# Side-chain substitutions in a minibinder against an HxlR-family regulator

This site asks a binder to accommodate two kinds of surface: a largely polar helical face, and strands and a loop that mix hydrophobic with basic side chains. The target is an HxlR-family transcriptional regulator from Bacteroidota, and the binder is a 92-residue miniprotein. All structures and changes in binding described here are computed, not measured.

Target sequence: MEKDICTPTPVYTDCMKQMKGINDTMDILSGKWKIRIIAALTFGPKRFVDLQMIIEGIGSKMLSKELQDLEINGLVKKELIAKRPVSFNYEITAYGQTLNSVVKELATWGNEHRNQIMNKK

Starting binder: MSRLEELAEKAREHVEYGVELSDEDKVELFELFIEKLKEIDPEVTIEDIRENPDESAEYYLEEVFPGEEYDDLKEVFLDNAEEIIDLYEESQ

Predicted structure:
Amino acid sequence: MEKDICTPTPVYTDCMKQMKGINDTMDILSGKWKIRIIAALTFGPKRFVDLQMIIEGIGSKMLSKELQDLEINGLVKKELIAKRPVSFNYEITAYGQTLNSVVKELATWGNEHRNQIMNKK
Amino acid sequence: MSRLEELAEKAREHVEYGVELSDEDKVELFELFIEKLKEIDPEVTIEDIRENPDESAEYYLEEVFPGEEYDDLKEVFLDNAEEIIDLYEESQ
Repeated sequence: MEKDICTPTPVYTDCMKQMKGINDTMDILSGKWKIRIIAALTFGPKRFVDLQMIIEGIGSKMLSKELQDLEINGLVKKELIAKRPVSFNYEITAYGQTLNSVVKELATWGNEHRNQIMNKK
Repeated sequence: MSRLEELAEKAREHVEYGVELSDEDKVELFELFIEKLKEIDPEVTIEDIRENPDESAEYYLEEVFPGEEYDDLKEVFLDNAEEIIDLYEESQ
């Protein structure tokens, strides 16, 4: 997979188009956490502490930065629900919902991959 | 130059060159933050901020330090919120 070489054919145009789409996706969804945050939010709005509990291993500062990035890109929105202390409810946007099929395909592939590894015995 | 403008310049130097803000600068940063915050929300406590430091800082910093000239200062605060609170409380 590391050395997929596109040659000048009709397949070459499809290869370039697919790679461009992948690159655009990774520009927005790169890293370990953004996909996991989106996946959690497809099940409904969550508070910061709820997201931190659901996504094992994410630190508070990393979660904050990832949520800011997702908000800037229009995938997540937040609503203030308290001020003492400040607390937000985070929700996937209508645009962010368009990633639901991507999340499902990733989960499907991951589950199938795990089954292959376990059945190798 | 005001204390705030001086801290903003130091924050720019930190972001650009990695120059550390002193503990004294961090204490002063929080003093300015809480002084202004009390004008905006008189009932807020340091414990409220400490309980949810990232969300509290994100919510209040834009109102307390408005404008692009303070973007680096706000970033320094966000990255170091718990340390800044600790240093301030130790200085009291």

Each candidate is made from and compared with the template, the best design so far.

(1) D54Y and E58P alter binder helix 4. Asp54 hydrogen-bonds to target Ser60, contacts Ser64 and forms a salt bridge with Lys61; Glu58 contacts target Gln68 and pairs with Lys78, near the like-charged Glu71. Compared with the template, the pair produces tighter predicted binding and is carried forward. Tyr54 lies against target Ser60 and Lys61, with a backbone hydrogen bond to Ser64, which Pro58 only grazes. The ring may cover this surface better, but the two effects are not separated here.

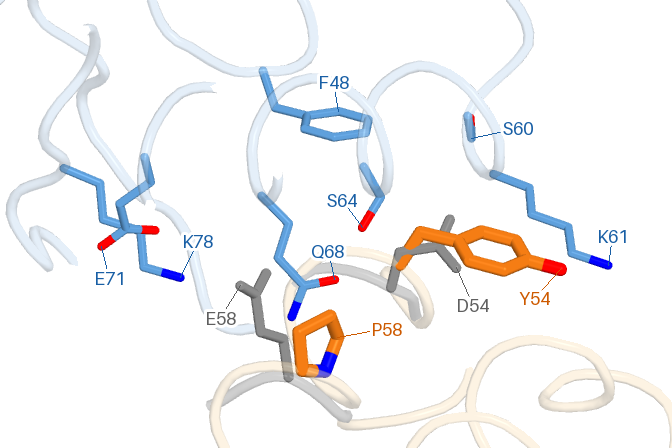
D54Y and E58P near target Ser60, Lys61, Ser64 and Lys78, with old side chains gray, new ones orange and target residues blue. Only one of the repeated predictions is pictured each time, with dashes for its possible hydrogen bonds; the text counts only contacts that most of the models share.

(2) E55G is combined with L78Y. Binder Glu55 rests on target Phe48 and hydrogen-bonds to Tyr90 and the Phe88 backbone, while Leu78 brushes target Lys61 and Gln68. This candidate should bind far less avidly than the template. No reliable complex is predicted; loss of the glutamate's hydrogen bonds is a plausible cause.

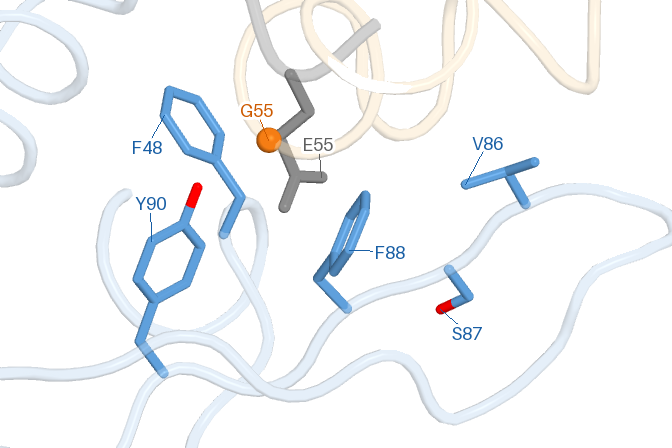
E55G beside target Phe48, Phe88 and Tyr90.

(3) D48A and Y54K replace the binder's aspartate against target Arg84 and its tyrosine against target Ser60 and Lys61. In silico, they should sharply lower affinity. The binder cannot be placed with confidence, although a lysine beside target Lys61 could be repelled.

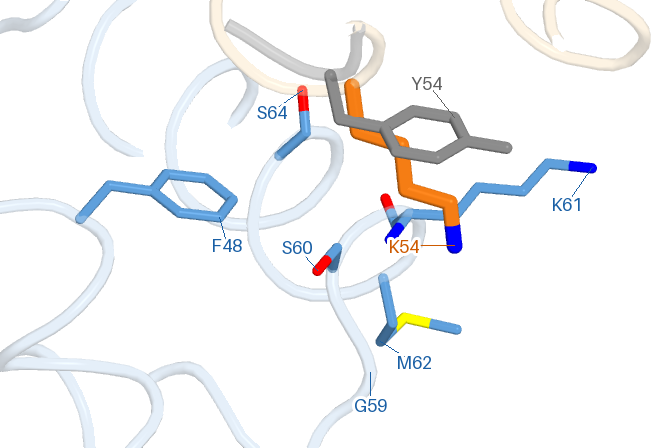
Y54K laid onto the template's pose, near target Ser60, Lys61 and Ser64.

(4) E55N alone changes the binder glutamate that bonds to target Phe88 and Tyr90. Predicted binding deteriorates severely. The pose is uncertain, but the shorter, neutral asparagine probably cannot reproduce both hydrogen bonds.

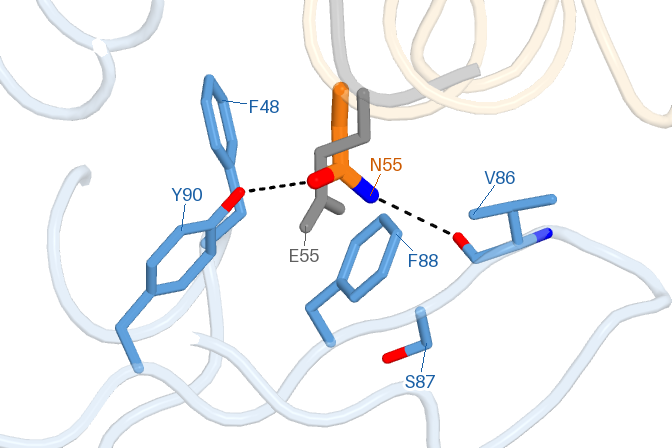
E55N beside target Phe48, Phe88 and Tyr90.

(5) E28L and D48L replace binder Glu28, which has no stable target contact, and Asp48 in helix 3, which touches target Arg84. As a result, computed affinity increases, and both join the template. Leu48 reaches target Pro85 as well as Arg84, suggesting better nonpolar packing against the loop. Leu28 stays out of contact, though an indirect contribution is possible.

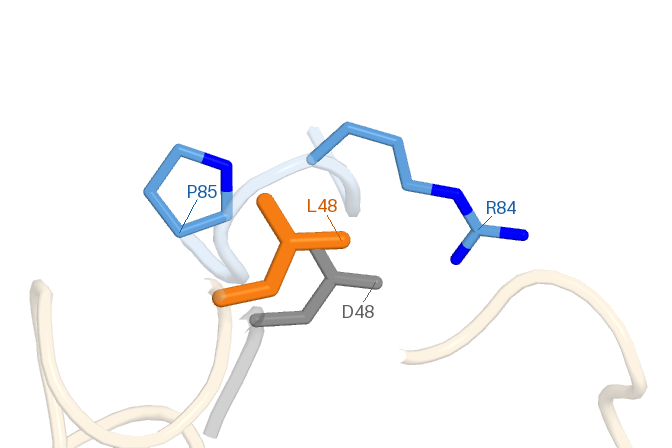
D48L beside target Arg84 and Pro85.

(6) Y54H and Y59K replace two binder tyrosines: Tyr54 covers target Ser60, Lys61 and Ser64, and Tyr59 sits among target Leu80, Lys83, Val86 and Phe88. Relative to the template, they produce much looser modelled binding. No dependable pose emerges. Lysine seems ill suited to a hydrophobic patch bordered by a positive charge, but either substitution could be responsible.

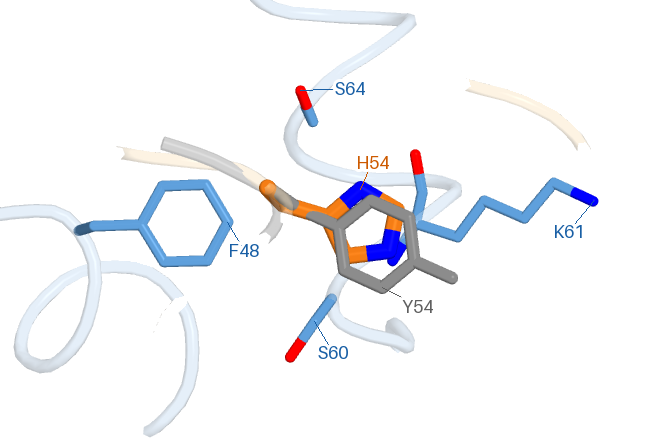
Y54H laid onto the template's pose, near target Ser60, Lys61 and Ser64.

(7) L48T and Y54D change the binder's leucine on target Arg84 and Pro85 and its tyrosine on the target helix. The candidate should bind far less avidly than the template. Thr48 only skims target Lys83, whose salt bridge to binder Asp41 disappears. Asp54 hydrogen-bonds to target Ser60, which apparently cannot offset reduced packing at the two positions.

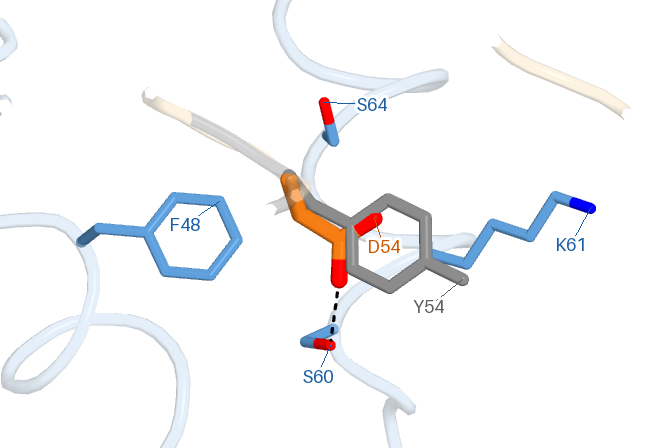
Y54D beside target Ser60, Lys61 and Ser64.

(8) L48A alone shortens the binder side chain lying on target Arg84 and Pro85. In silico, it should lower affinity. Ala48 scarcely reaches Pro85, and binder Asn52 loses its contact there, although binder Tyr60 gains a hydrogen bond to the target Lys83 backbone. Leucine's bulk thus appears useful against this loop.

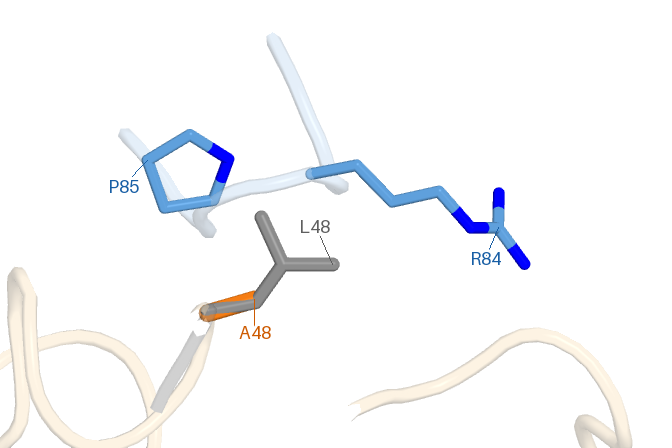
L48A beside target Arg84 and Pro85.

(9) V19E changes a binder loop residue with no persistent target contact. Predicted binding holds about steady, and the template is unchanged. Glu19 also makes no lasting contact, which probably explains the tolerance.

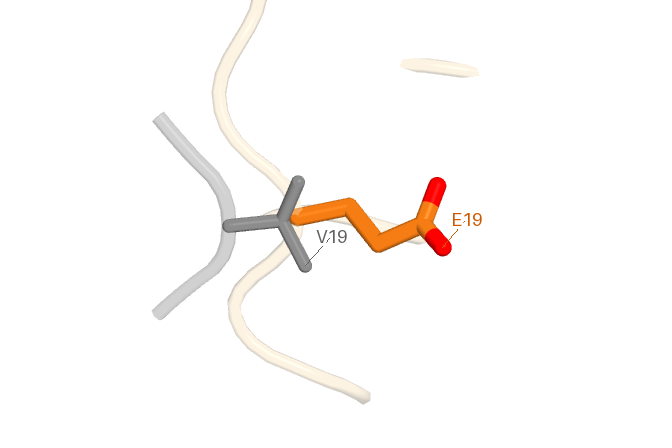
V19E, with no target residue near enough to draw.

(10) D79L replaces an aspartate in binder helix 5 that forms a salt bridge with target Lys65 and a backbone hydrogen bond to Lys61. As a result, expected affinity decreases. Leu79 keeps the backbone bond, so the missing charge pair is the likely cost.

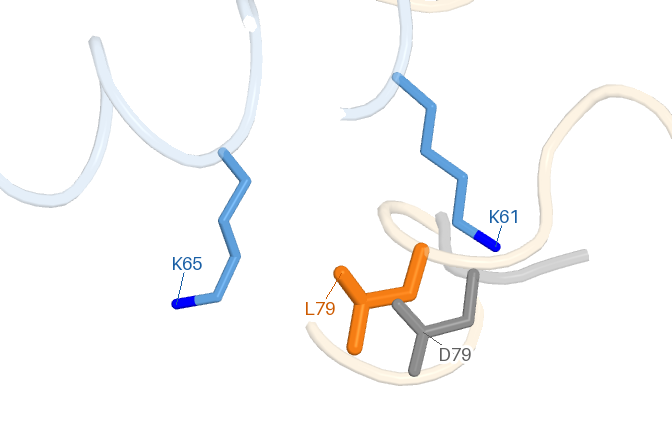
D79L beside target Lys61 and Lys65.

(11) E13N and S56I replace binder Glu13, which lacks a stable target contact, and Ser56, which touches target Val86. They produce far looser predicted binding than the template. With no trustworthy pose, contacts cannot explain this, though the branched isoleucine may crowd the target loop.

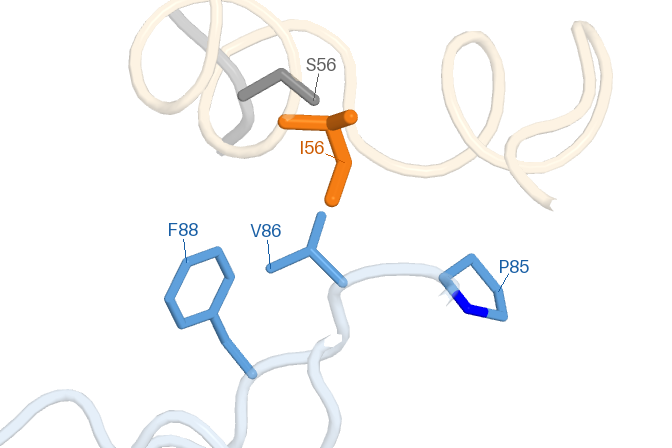
S56I beside target Pro85, Val86 and Phe88.

(12) Y59T and L78Y replace the binder's ring on target Leu80, Lys83, Val86 and Phe88, and its leucine grazing target Lys61 and Gln68. This candidate should bind less avidly than the template. Thr59 retains only Val86, while Tyr78 hydrogen-bonds to target Ser64 and contacts Lys65. Target Lys83 trades binder Asp41 for Glu63 and Tyr60, and binder Asn52 leaves target Pro85. The lost packing probably outweighs the new contacts.

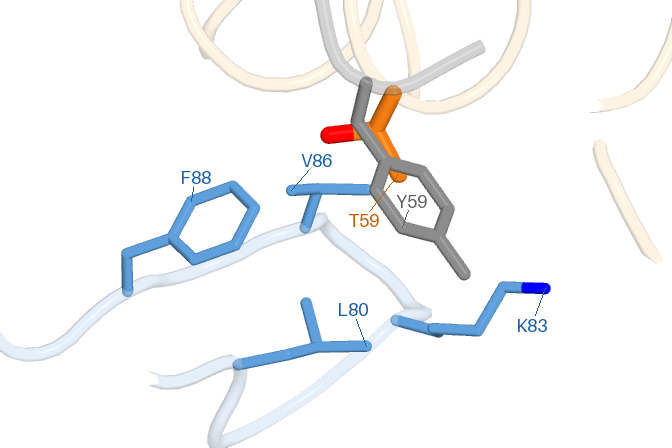
Y59T among target Leu80, Lys83, Val86 and Phe88.

(13) L48E and Y54F alter binder Leu48, on target Arg84 and Pro85, and Tyr54, on target Ser60, Lys61 and Ser64. Modelled binding deteriorates. Phe54 keeps the tyrosine's contacts, and Glu48 adds a salt bridge to Arg84 and a hydrogen bond to its backbone. Binder Glu51 loses target Pro85, while binder Tyr60 gains target Lys83. These contacts do not readily explain the decline.

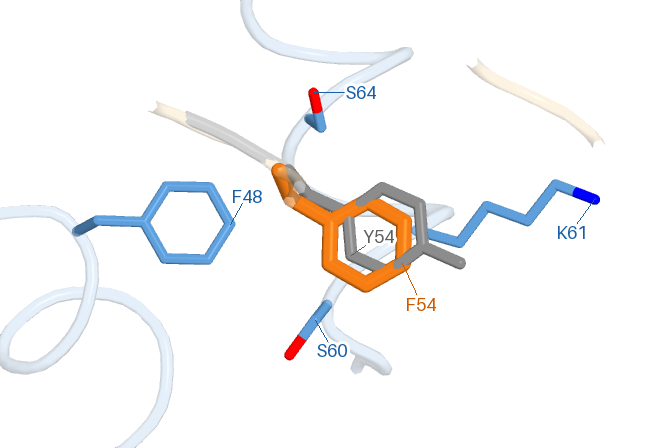
Y54F beside target Ser60, Lys61 and Ser64.

(14) P58E restores the starting residue where the binder's proline only grazes target Ser64. As a result, predicted affinity increases, and this candidate becomes the template. Glu58 pairs with target Lys78 despite nearby Glu71. Binder Leu78 and Asn80 gain contacts with target Gln68 and Lys61, respectively, while binder Tyr54 and Asp79 lose backbone hydrogen bonds and Ser56 eases off target Val86. The salt bridge and removal of a helix-straining proline may both help, which suggests that Tyr54 drove the gain in candidate 1.

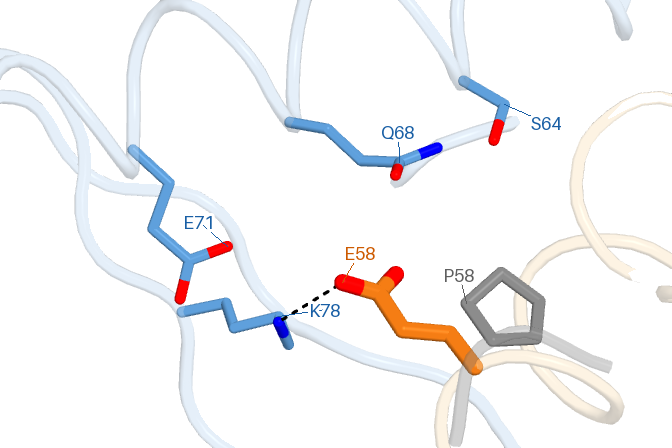
P58E near target Ser64, Gln68, Glu71 and Lys78.

(15) L78N replaces the binder leucine now resting on target Gln68. It produces roughly equivalent computed binding, and the template stays. Asn78 makes only marginal contact with Gln68, so this packing seems to matter little.

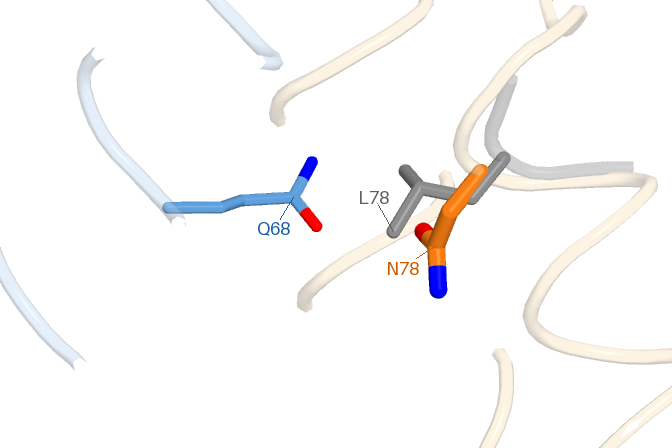
L78N beside target Gln68.

(16) E55Y replaces the binder glutamate that contacts target Phe48 and Phe88 and bonds to Tyr90 and the Phe88 backbone. The candidate should bind far less avidly than the template. Its placement is unreliable; like glycine and asparagine, tyrosine presumably cannot match the carboxylate's hydrogen bonding, despite the aromatic surroundings.

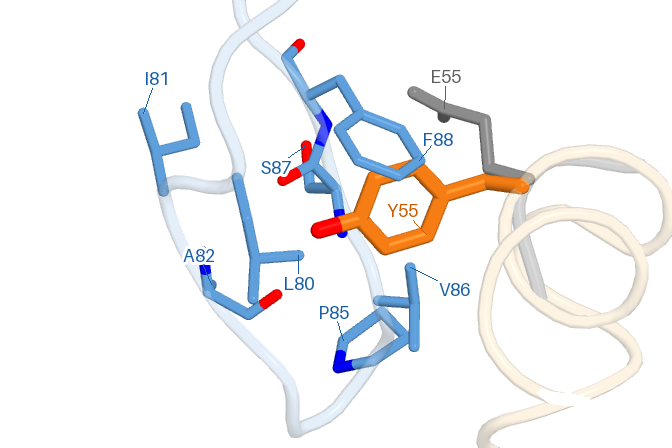
E55Y laid onto the template's pose, near target Leu80, Val86 and Phe88.

(17) E55T and S56Y change the same glutamate and the adjacent binder serine, which lightly touches target Val86. In silico, they should greatly lower affinity. Thr55 contacts target Val86 and Phe88 without the glutamate's hydrogen bonds. Tyr56 bonds to the target Lys83 backbone and lies on Pro85 and Val86, while binder Glu51 and Asn52 lose their hold on that loop. Both the missing bonds and displacement by the ring may contribute.

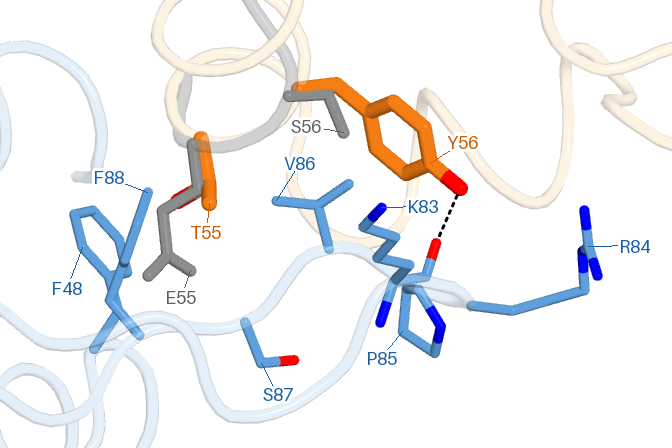
E55T and S56Y near target Lys83, Pro85, Val86, Phe88 and Tyr90.

The best design is candidate 14, which differs from the start by E28L, D48L and D54Y. It is predicted to bind far better than the starting binder, with a confidently modelled interface.

Final binder: MSRLEELAEKAREHVEYGVELSDEDKVLLFELFIEKLKEIDPEVTIELIRENPYESAEYYLEEVFPGEEYDDLKEVFLDNAEEIIDLYEESQ

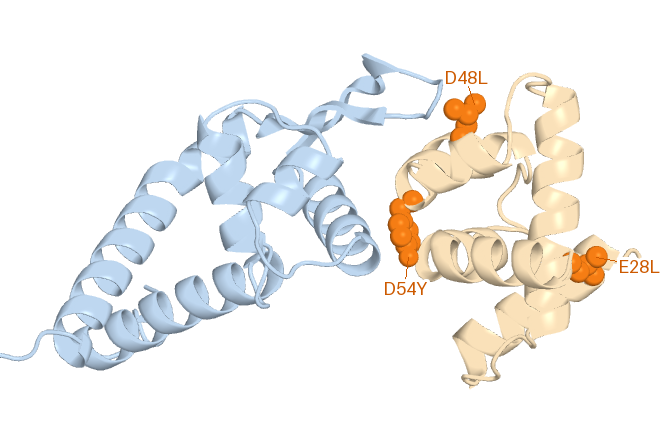
The final complex, with the target pale blue, the binder pale orange and side chains that differ from the start as orange spheres.

The predictions favor an interface centered on binder helix 4. The clearest requirement is Glu55, which hydrogen-bonds to target Tyr90 and the Phe88 backbone. Glu58, paired with target Lys78, is preferred to proline. Tyr54 on the target helix and Tyr59 on the target's Leu80, Val86 and Phe88 patch also appear important, although both are varied only alongside other substitutions. Outside helix 4, the predictions favor leucine at binder position 48, against target Arg84 and Pro85, and aspartate over leucine at 79, though its salt bridge to target Lys65 is not among the final contacts.

Binder positions 19 and 78 tolerate glutamate and asparagine, respectively. The predictions argue against replacing Glu55 or shrinking Leu48 and, less certainly, against small or charged residues at 54 and 59 and bulky ones at 56.